# Nanobody variants against a bacterial TfoX C-terminal domain-containing protein

The starting design was a nanobody that sat with all three CDR loops against a largely helical, glutamate-rich face of its target, a bacterial TfoX C-terminal domain-containing protein. All structures and binding effects here were computed, not measured, and may be mistaken.

Target sequence: MDSKIENLTQMKNIGKVVAEKLIEVGITSPEELKALGSEQAFVRLQTIDETACLSMLQALEGAVQGIRWHNLPQERKEELKEFLHLRRI

Starting nanobody: QVQLVETGGGLVQPGGSLRLSCAASGFDFIYYSMGWARQVPGKGLEWVSRIRLGGKAYYQDSVKGRFTISRDNAKSTVYLQMNSLKPEDTAVYYCAKINWFLGKRFALWGQGTQVTVSS

Numbering runs sequentially along each chain, not by an antibody scheme. In CDR1, Tyr31 lay against target Gln40 and Phe83. CDR2 brought Arg50 and Arg52 to target glutamates and Leu53 to target Phe83 and Leu86, while CDR3 reached across target Gln65, Pro73 and the neighboring helix. Each variant was compared with the reference, the best design up to that point.

1. The first variant was Tyr31Ser+Phe101His. Tyr31 had rested on target Gln40 and Phe83, while Phe101 in CDR3 grazed target Gln65. Under these mutations, predicted affinity went down. No reliable pose emerged, so neither mutation could be singled out.

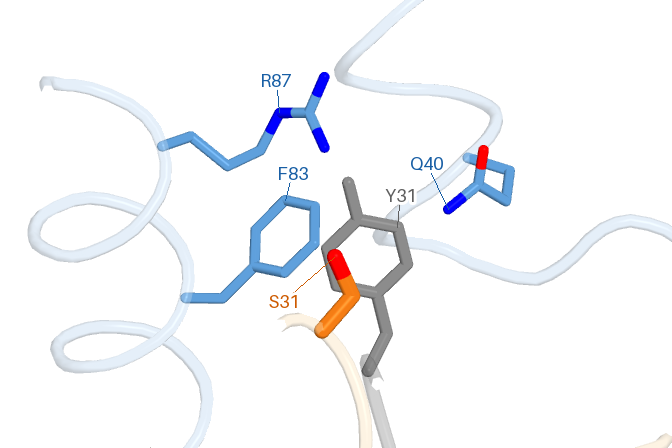
Tyr31Ser near target Gln40, Phe83 and Arg87, with the old side chain gray, the new one orange and target residues blue. In every panel, a dashed line is a polar contact in that particular model; the text counts only contacts that most of the models share.

2. In Asp28Leu+Gly103Trp, the CDR1 aspartate had hydrogen-bonded to target Gln40, and the CDR3 glycine's backbone to target Gln65. As modeled, the pair appeared to impair binding severely. The binder's placement was uncertain, though tryptophan may have crowded the loop.

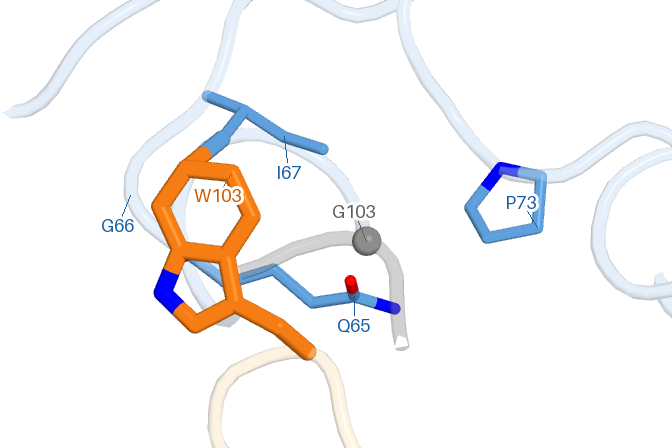
Gly103Trp beside target Gln65, Gly66, Ile67 and Pro73.

3. Tyr32Phe+Phe106Thr changed a CDR1 residue that brushed target Leu36 and Glu39 and a CDR3 residue without a lasting contact. Predicted binding improved, and this became the reference. Neither new residue touched the target consistently, and binder Arg52 stopped packing against target Glu82, so the contacts did not explain the gain.

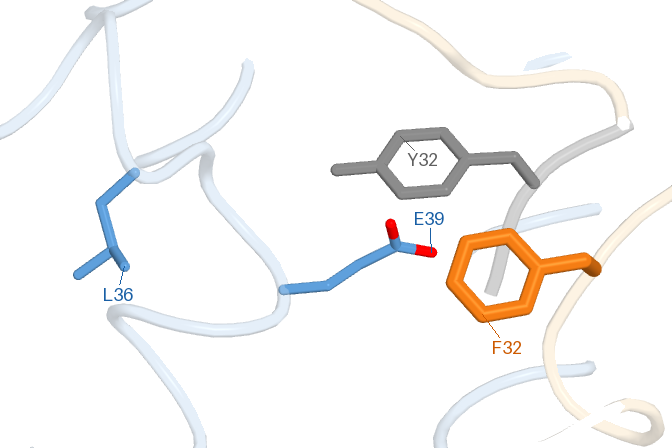
Tyr32Phe beside target Leu36 and Glu39.

4. Tyr31Trp enlarged a ring that now lay against target Phe83, Leu86 and Arg87. Against the reference, this variant lost heavily on predicted affinity. It had no dependable pose, and the larger indole probably fitted this patch poorly.

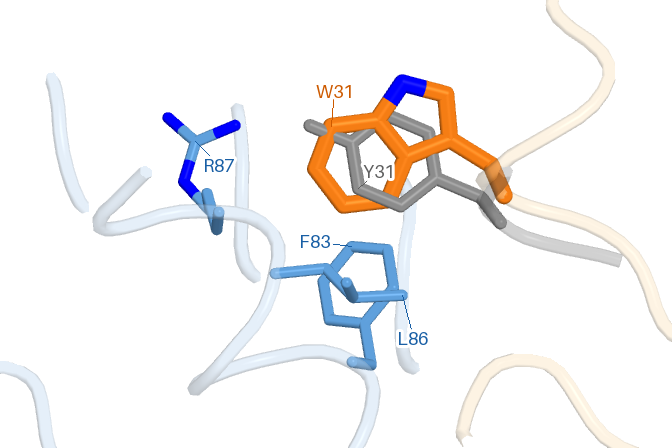
Tyr31Trp with target Phe83, Leu86 and Arg87.

5. Tyr31Phe+Trp100Gln removed the hydroxyl from that same tyrosine and replaced a CDR3 ring resting on target Arg76. This binder was expected to bind far less avidly than the reference. Its contacts could not be assigned, and either the missing hydroxyl or the missing indole could have been responsible.

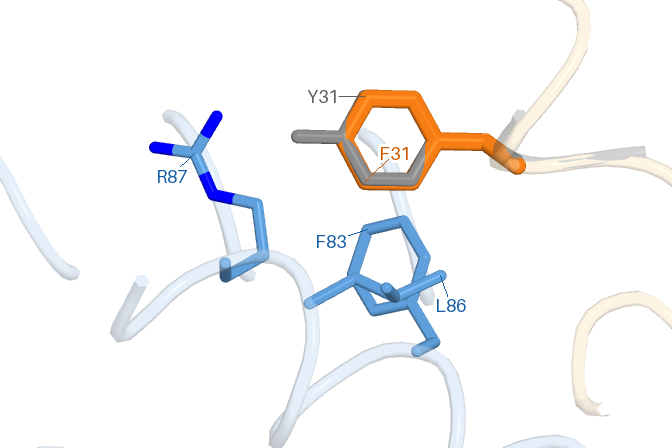
Tyr31Phe with target Phe83, Leu86 and Arg87.

6. Phe101Tyr added a hydroxyl to a ring with no persistent target contact in the reference. Engagement was predicted to be roughly preserved, and the reference stayed. Binder Arg105 gained a salt bridge to target Glu79, but the tyrosine itself found no regular partner, which may explain the tolerance.

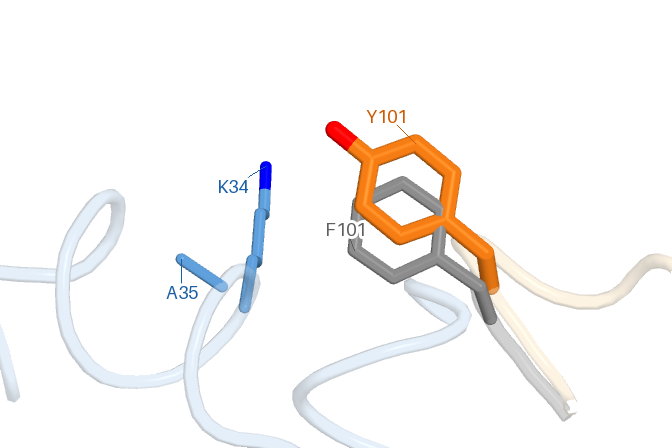
Phe101Tyr near target Lys34 and Ala35.

7. Tyr58Asn+Arg105Thr altered residues meeting target Glu75: Tyr58 in CDR2 by packing, Arg105 in CDR3 by a salt bridge. Under this pair, computed affinity fell sharply. No trustworthy pose resulted, but short, neutral side chains would presumably serve that carboxylate less well.

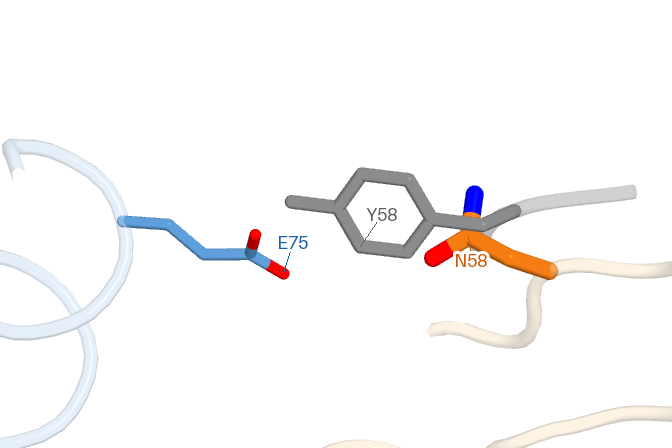
Tyr58Asn beside target Glu75.

8. In Ser33His+Leu102Tyr, the CDR1 serine had lightly touched target Glu79, and the CDR3 leucine target Gln65. In the model, the mutations appeared to impair binding greatly. The pose was unresolved, perhaps because one or both larger side chains lacked room.

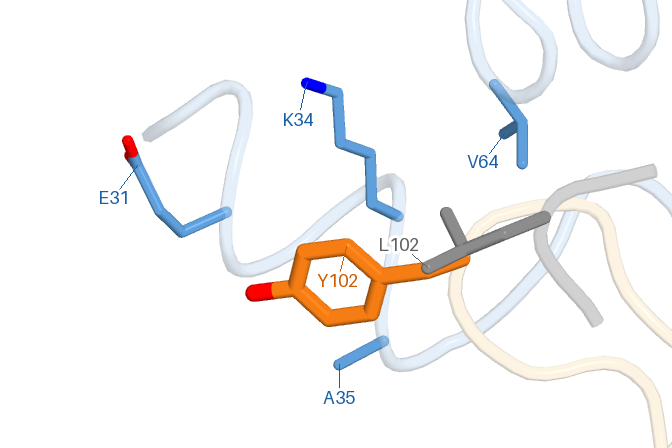
Leu102Tyr near target Glu31, Lys34, Ala35 and Val64.

9. Gly103Asn put a side chain on a residue that only skimmed target Gln65 in the reference. Predicted binding was impaired. Yet Asn103 made a backbone hydrogen bond to target Gln65 and leaned on target Pro73. Those contacts did not explain the loss; the loop may have needed glycine's conformational freedom.

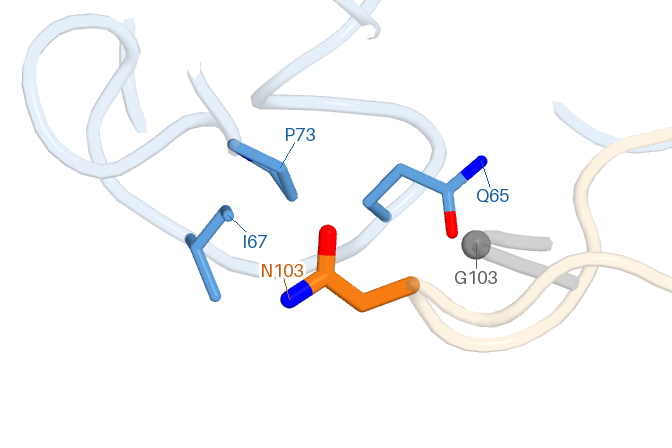
Gly103Asn with target Gln65, Ile67 and Pro73.

10. Arg52Phe+Gly103Leu changed that glycine along with an arginine that lay against target Glu75 and formed salt bridges with target Glu78 and Glu82. The variant lost to the reference by a wide margin on modeled affinity. No pose was convincing. Phenylalanine cannot form salt bridges, a plausible cost, although losing the glycine may also have mattered.

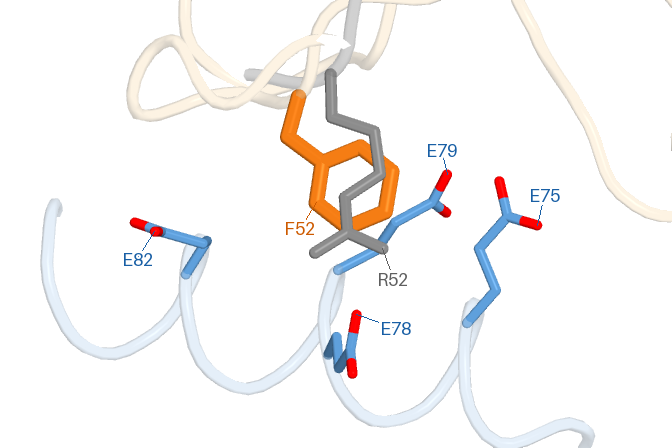
Arg52Phe among target Glu75, Glu78, Glu79 and Glu82.

11. Arg50Thr+Gly103Leu combined the same glycine mutation with replacement of an arginine salt-bridged to target Glu75. This binder was predicted to bind much less avidly. It could not be placed reliably, and the effect of the lost charge could not be separated from that of the leucine.

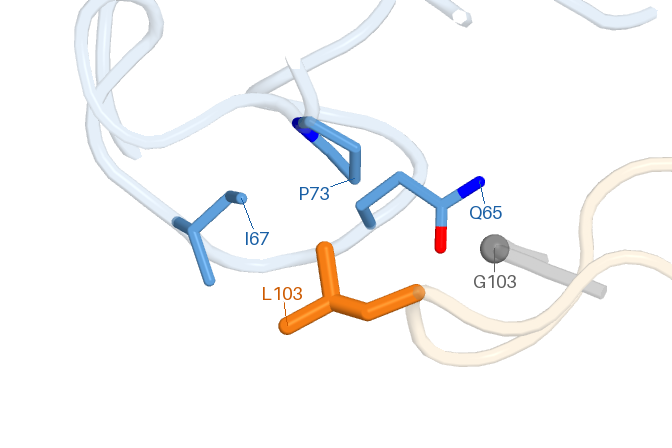
Gly103Leu with target Gln65, Ile67 and Pro73.

12. Asp28Glu+Ile30Met lengthened two CDR1 side chains. Asp28 had no stable contact in this reference, and Ile30 just reached target Leu86. With these mutations, predicted engagement was enhanced, and both were carried into the new reference. Glu28 grazed target Gln40 and Met30 grazed target Leu86. Extra reach may have helped, but such light contacts explained little.

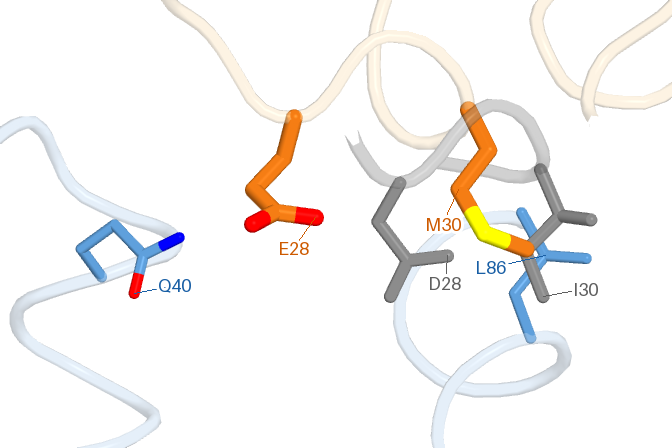
Asp28Glu+Ile30Met near target Gln40 and Leu86.

13. In Leu53Met+Gly103Arg, the leucine had nestled against target Glu79, Glu82, Phe83 and Leu86, and the glycine's backbone had bonded to target Gln65. Under this pair, predicted affinity dropped steeply. Met53 lost target Phe83. Arg103 kept the backbone bond, lay against target Ile67 and Pro73, and hydrogen-bonded to the backbone of target Asn71. Those additions apparently could not offset losing the leucine, the glycine or both.

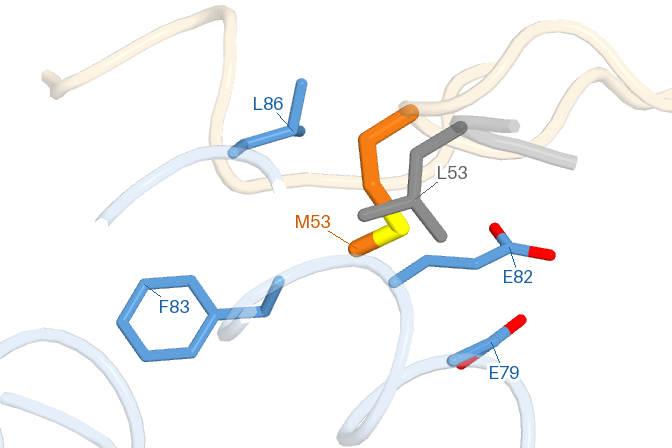
Leu53Met among target Glu79, Glu82, Phe83 and Leu86.

14. Gly103Leu+Arg105Lys changed the glycine bonded to target Gln65 and an arginine paired with target Glu75. As modeled, it appeared to weaken binding greatly. Both interactions survived, and Leu103 packed against target Gln65 and Ile67. However, binder Trp100 lost its packing with target Gln65, and binder Leu102 its backbone bond to that residue, suggesting that CDR3 had shifted.

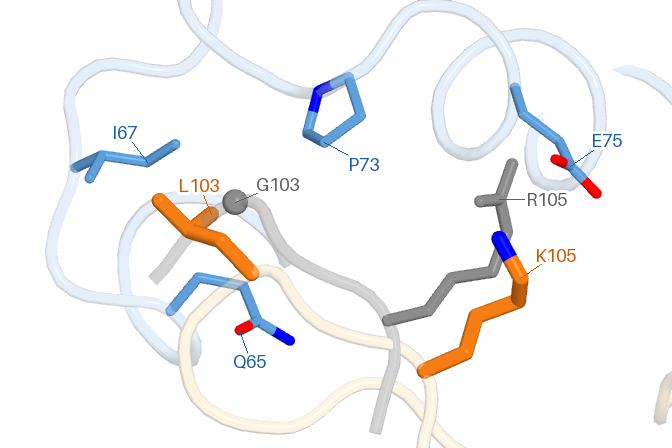
Gly103Leu+Arg105Lys with target Gln65, Ile67, Pro73 and Glu75.

15. In Arg52Tyr+Trp100Tyr, the arginine had paired with target Glu78 and Glu82. The tryptophan had spanned target Gln65, Pro73, Arg76 and Glu79, hydrogen-bonding to the last. Computed binding was severely impaired. No clear pose emerged; tyrosine probably could not replace the arginine's charge, the indole's broad surface, or both.

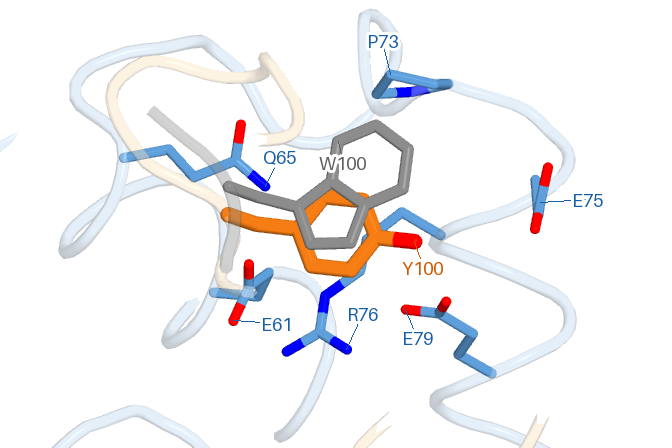
Trp100Tyr, laid onto the earlier design's pose, with target Glu61, Gln65, Pro73, Glu75, Arg76 and Glu79.

16. Phe101Tyr+Leu102Gly altered neighbors in CDR3. Phe101 had brushed target Gln65, while Leu102 bonded to it backbone to backbone and rested on target Gly66. Against the reference, the variant lost on predicted affinity. Tyr101 now met target Ala35, and Gly102 bonded to the backbone of target Lys34. Binder Arg52 gained packing with target Glu79, but binder Ser33 lost its hydrogen bond there, and Trp100 left target Gln65 and Pro73. Since Phe101Tyr alone had been about neutral earlier, the new glycine may have let the loop slip.

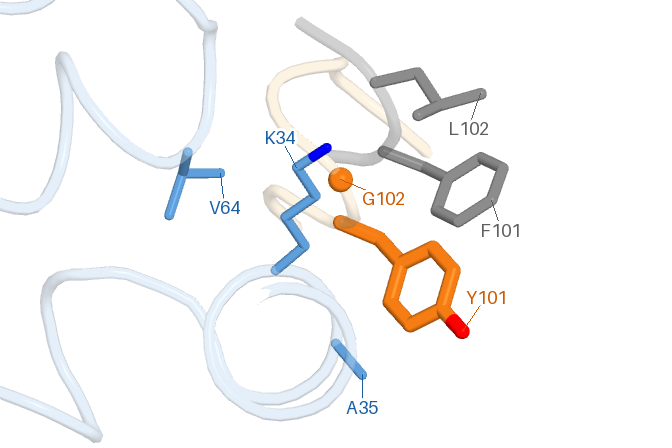
Phe101Tyr+Leu102Gly near target Lys34, Ala35 and Val64, with the old binder laid onto the new pose.

17. Gly54Leu added a side chain where the CDR2 backbone had hydrogen-bonded to target Glu82. This binder was expected to bind more avidly, and it became the reference. Leu54 settled against target Glu82, His85 and Leu86, while target Glu82 also gained packing from binder Arg52 and a backbone hydrogen bond from binder Leu53. The new leucine likely extended the nonpolar contact along the helix.

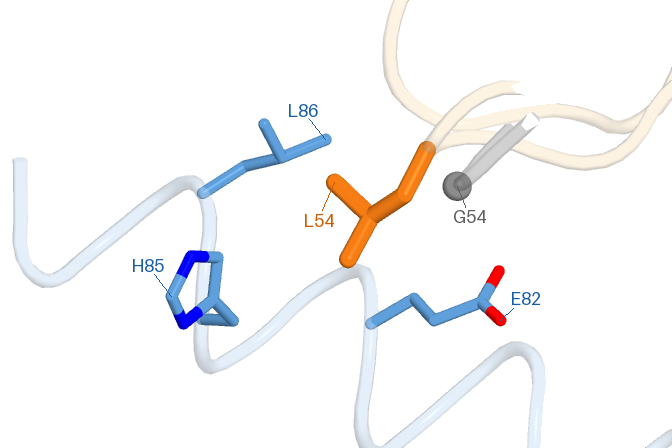
Gly54Leu beside target Glu82, His85 and Leu86.

The best design overall carried Asp28Glu+Ile30Met+Tyr32Phe+Gly54Leu+Phe106Thr. Its predicted binding ranked far above that of the start, and its interface was modeled with moderate confidence.

Final nanobody: QVQLVETGGGLVQPGGSLRLSCAASGFEFMYFSMGWARQVPGKGLEWVSRIRLLGKAYYQDSVKGRFTISRDNAKSTVYLQMNSLKPEDTAVYYCAKINWFLGKRTALWGQGTQVTVSS

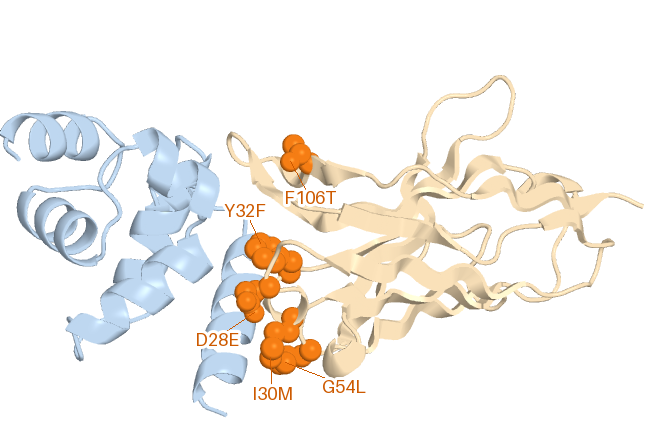
The whole final complex, with the target pale blue, the binder pale orange and side chains that differ from the start as orange spheres.

So what did this target want from a binder? The predictions favored positive charge facing its glutamates: binder Arg50 and Arg105 at target Glu75, and binder Arg52 at target Glu78 and Glu82. They also favored hydrophobic cover around target Phe83, His85 and Leu86, supplied by binder Met30, Tyr31, Leu53 and Leu54, with single mutations supporting tyrosine over tryptophan at 31 and leucine over glycine at 54. Binder Trp100 provided a broad aromatic surface and, with the small Ser33, hydrogen-bonded to target Glu79, while the backbone of binder Leu102 and Gly103 held target Gln65.

The predictions argued against replacing those arginines or Trp100, and against glycine at binder position 102, although that evidence came from paired mutations. They also favored leaving Gly103 alone: every variant with a side chain there ranked lower, even when it added contacts.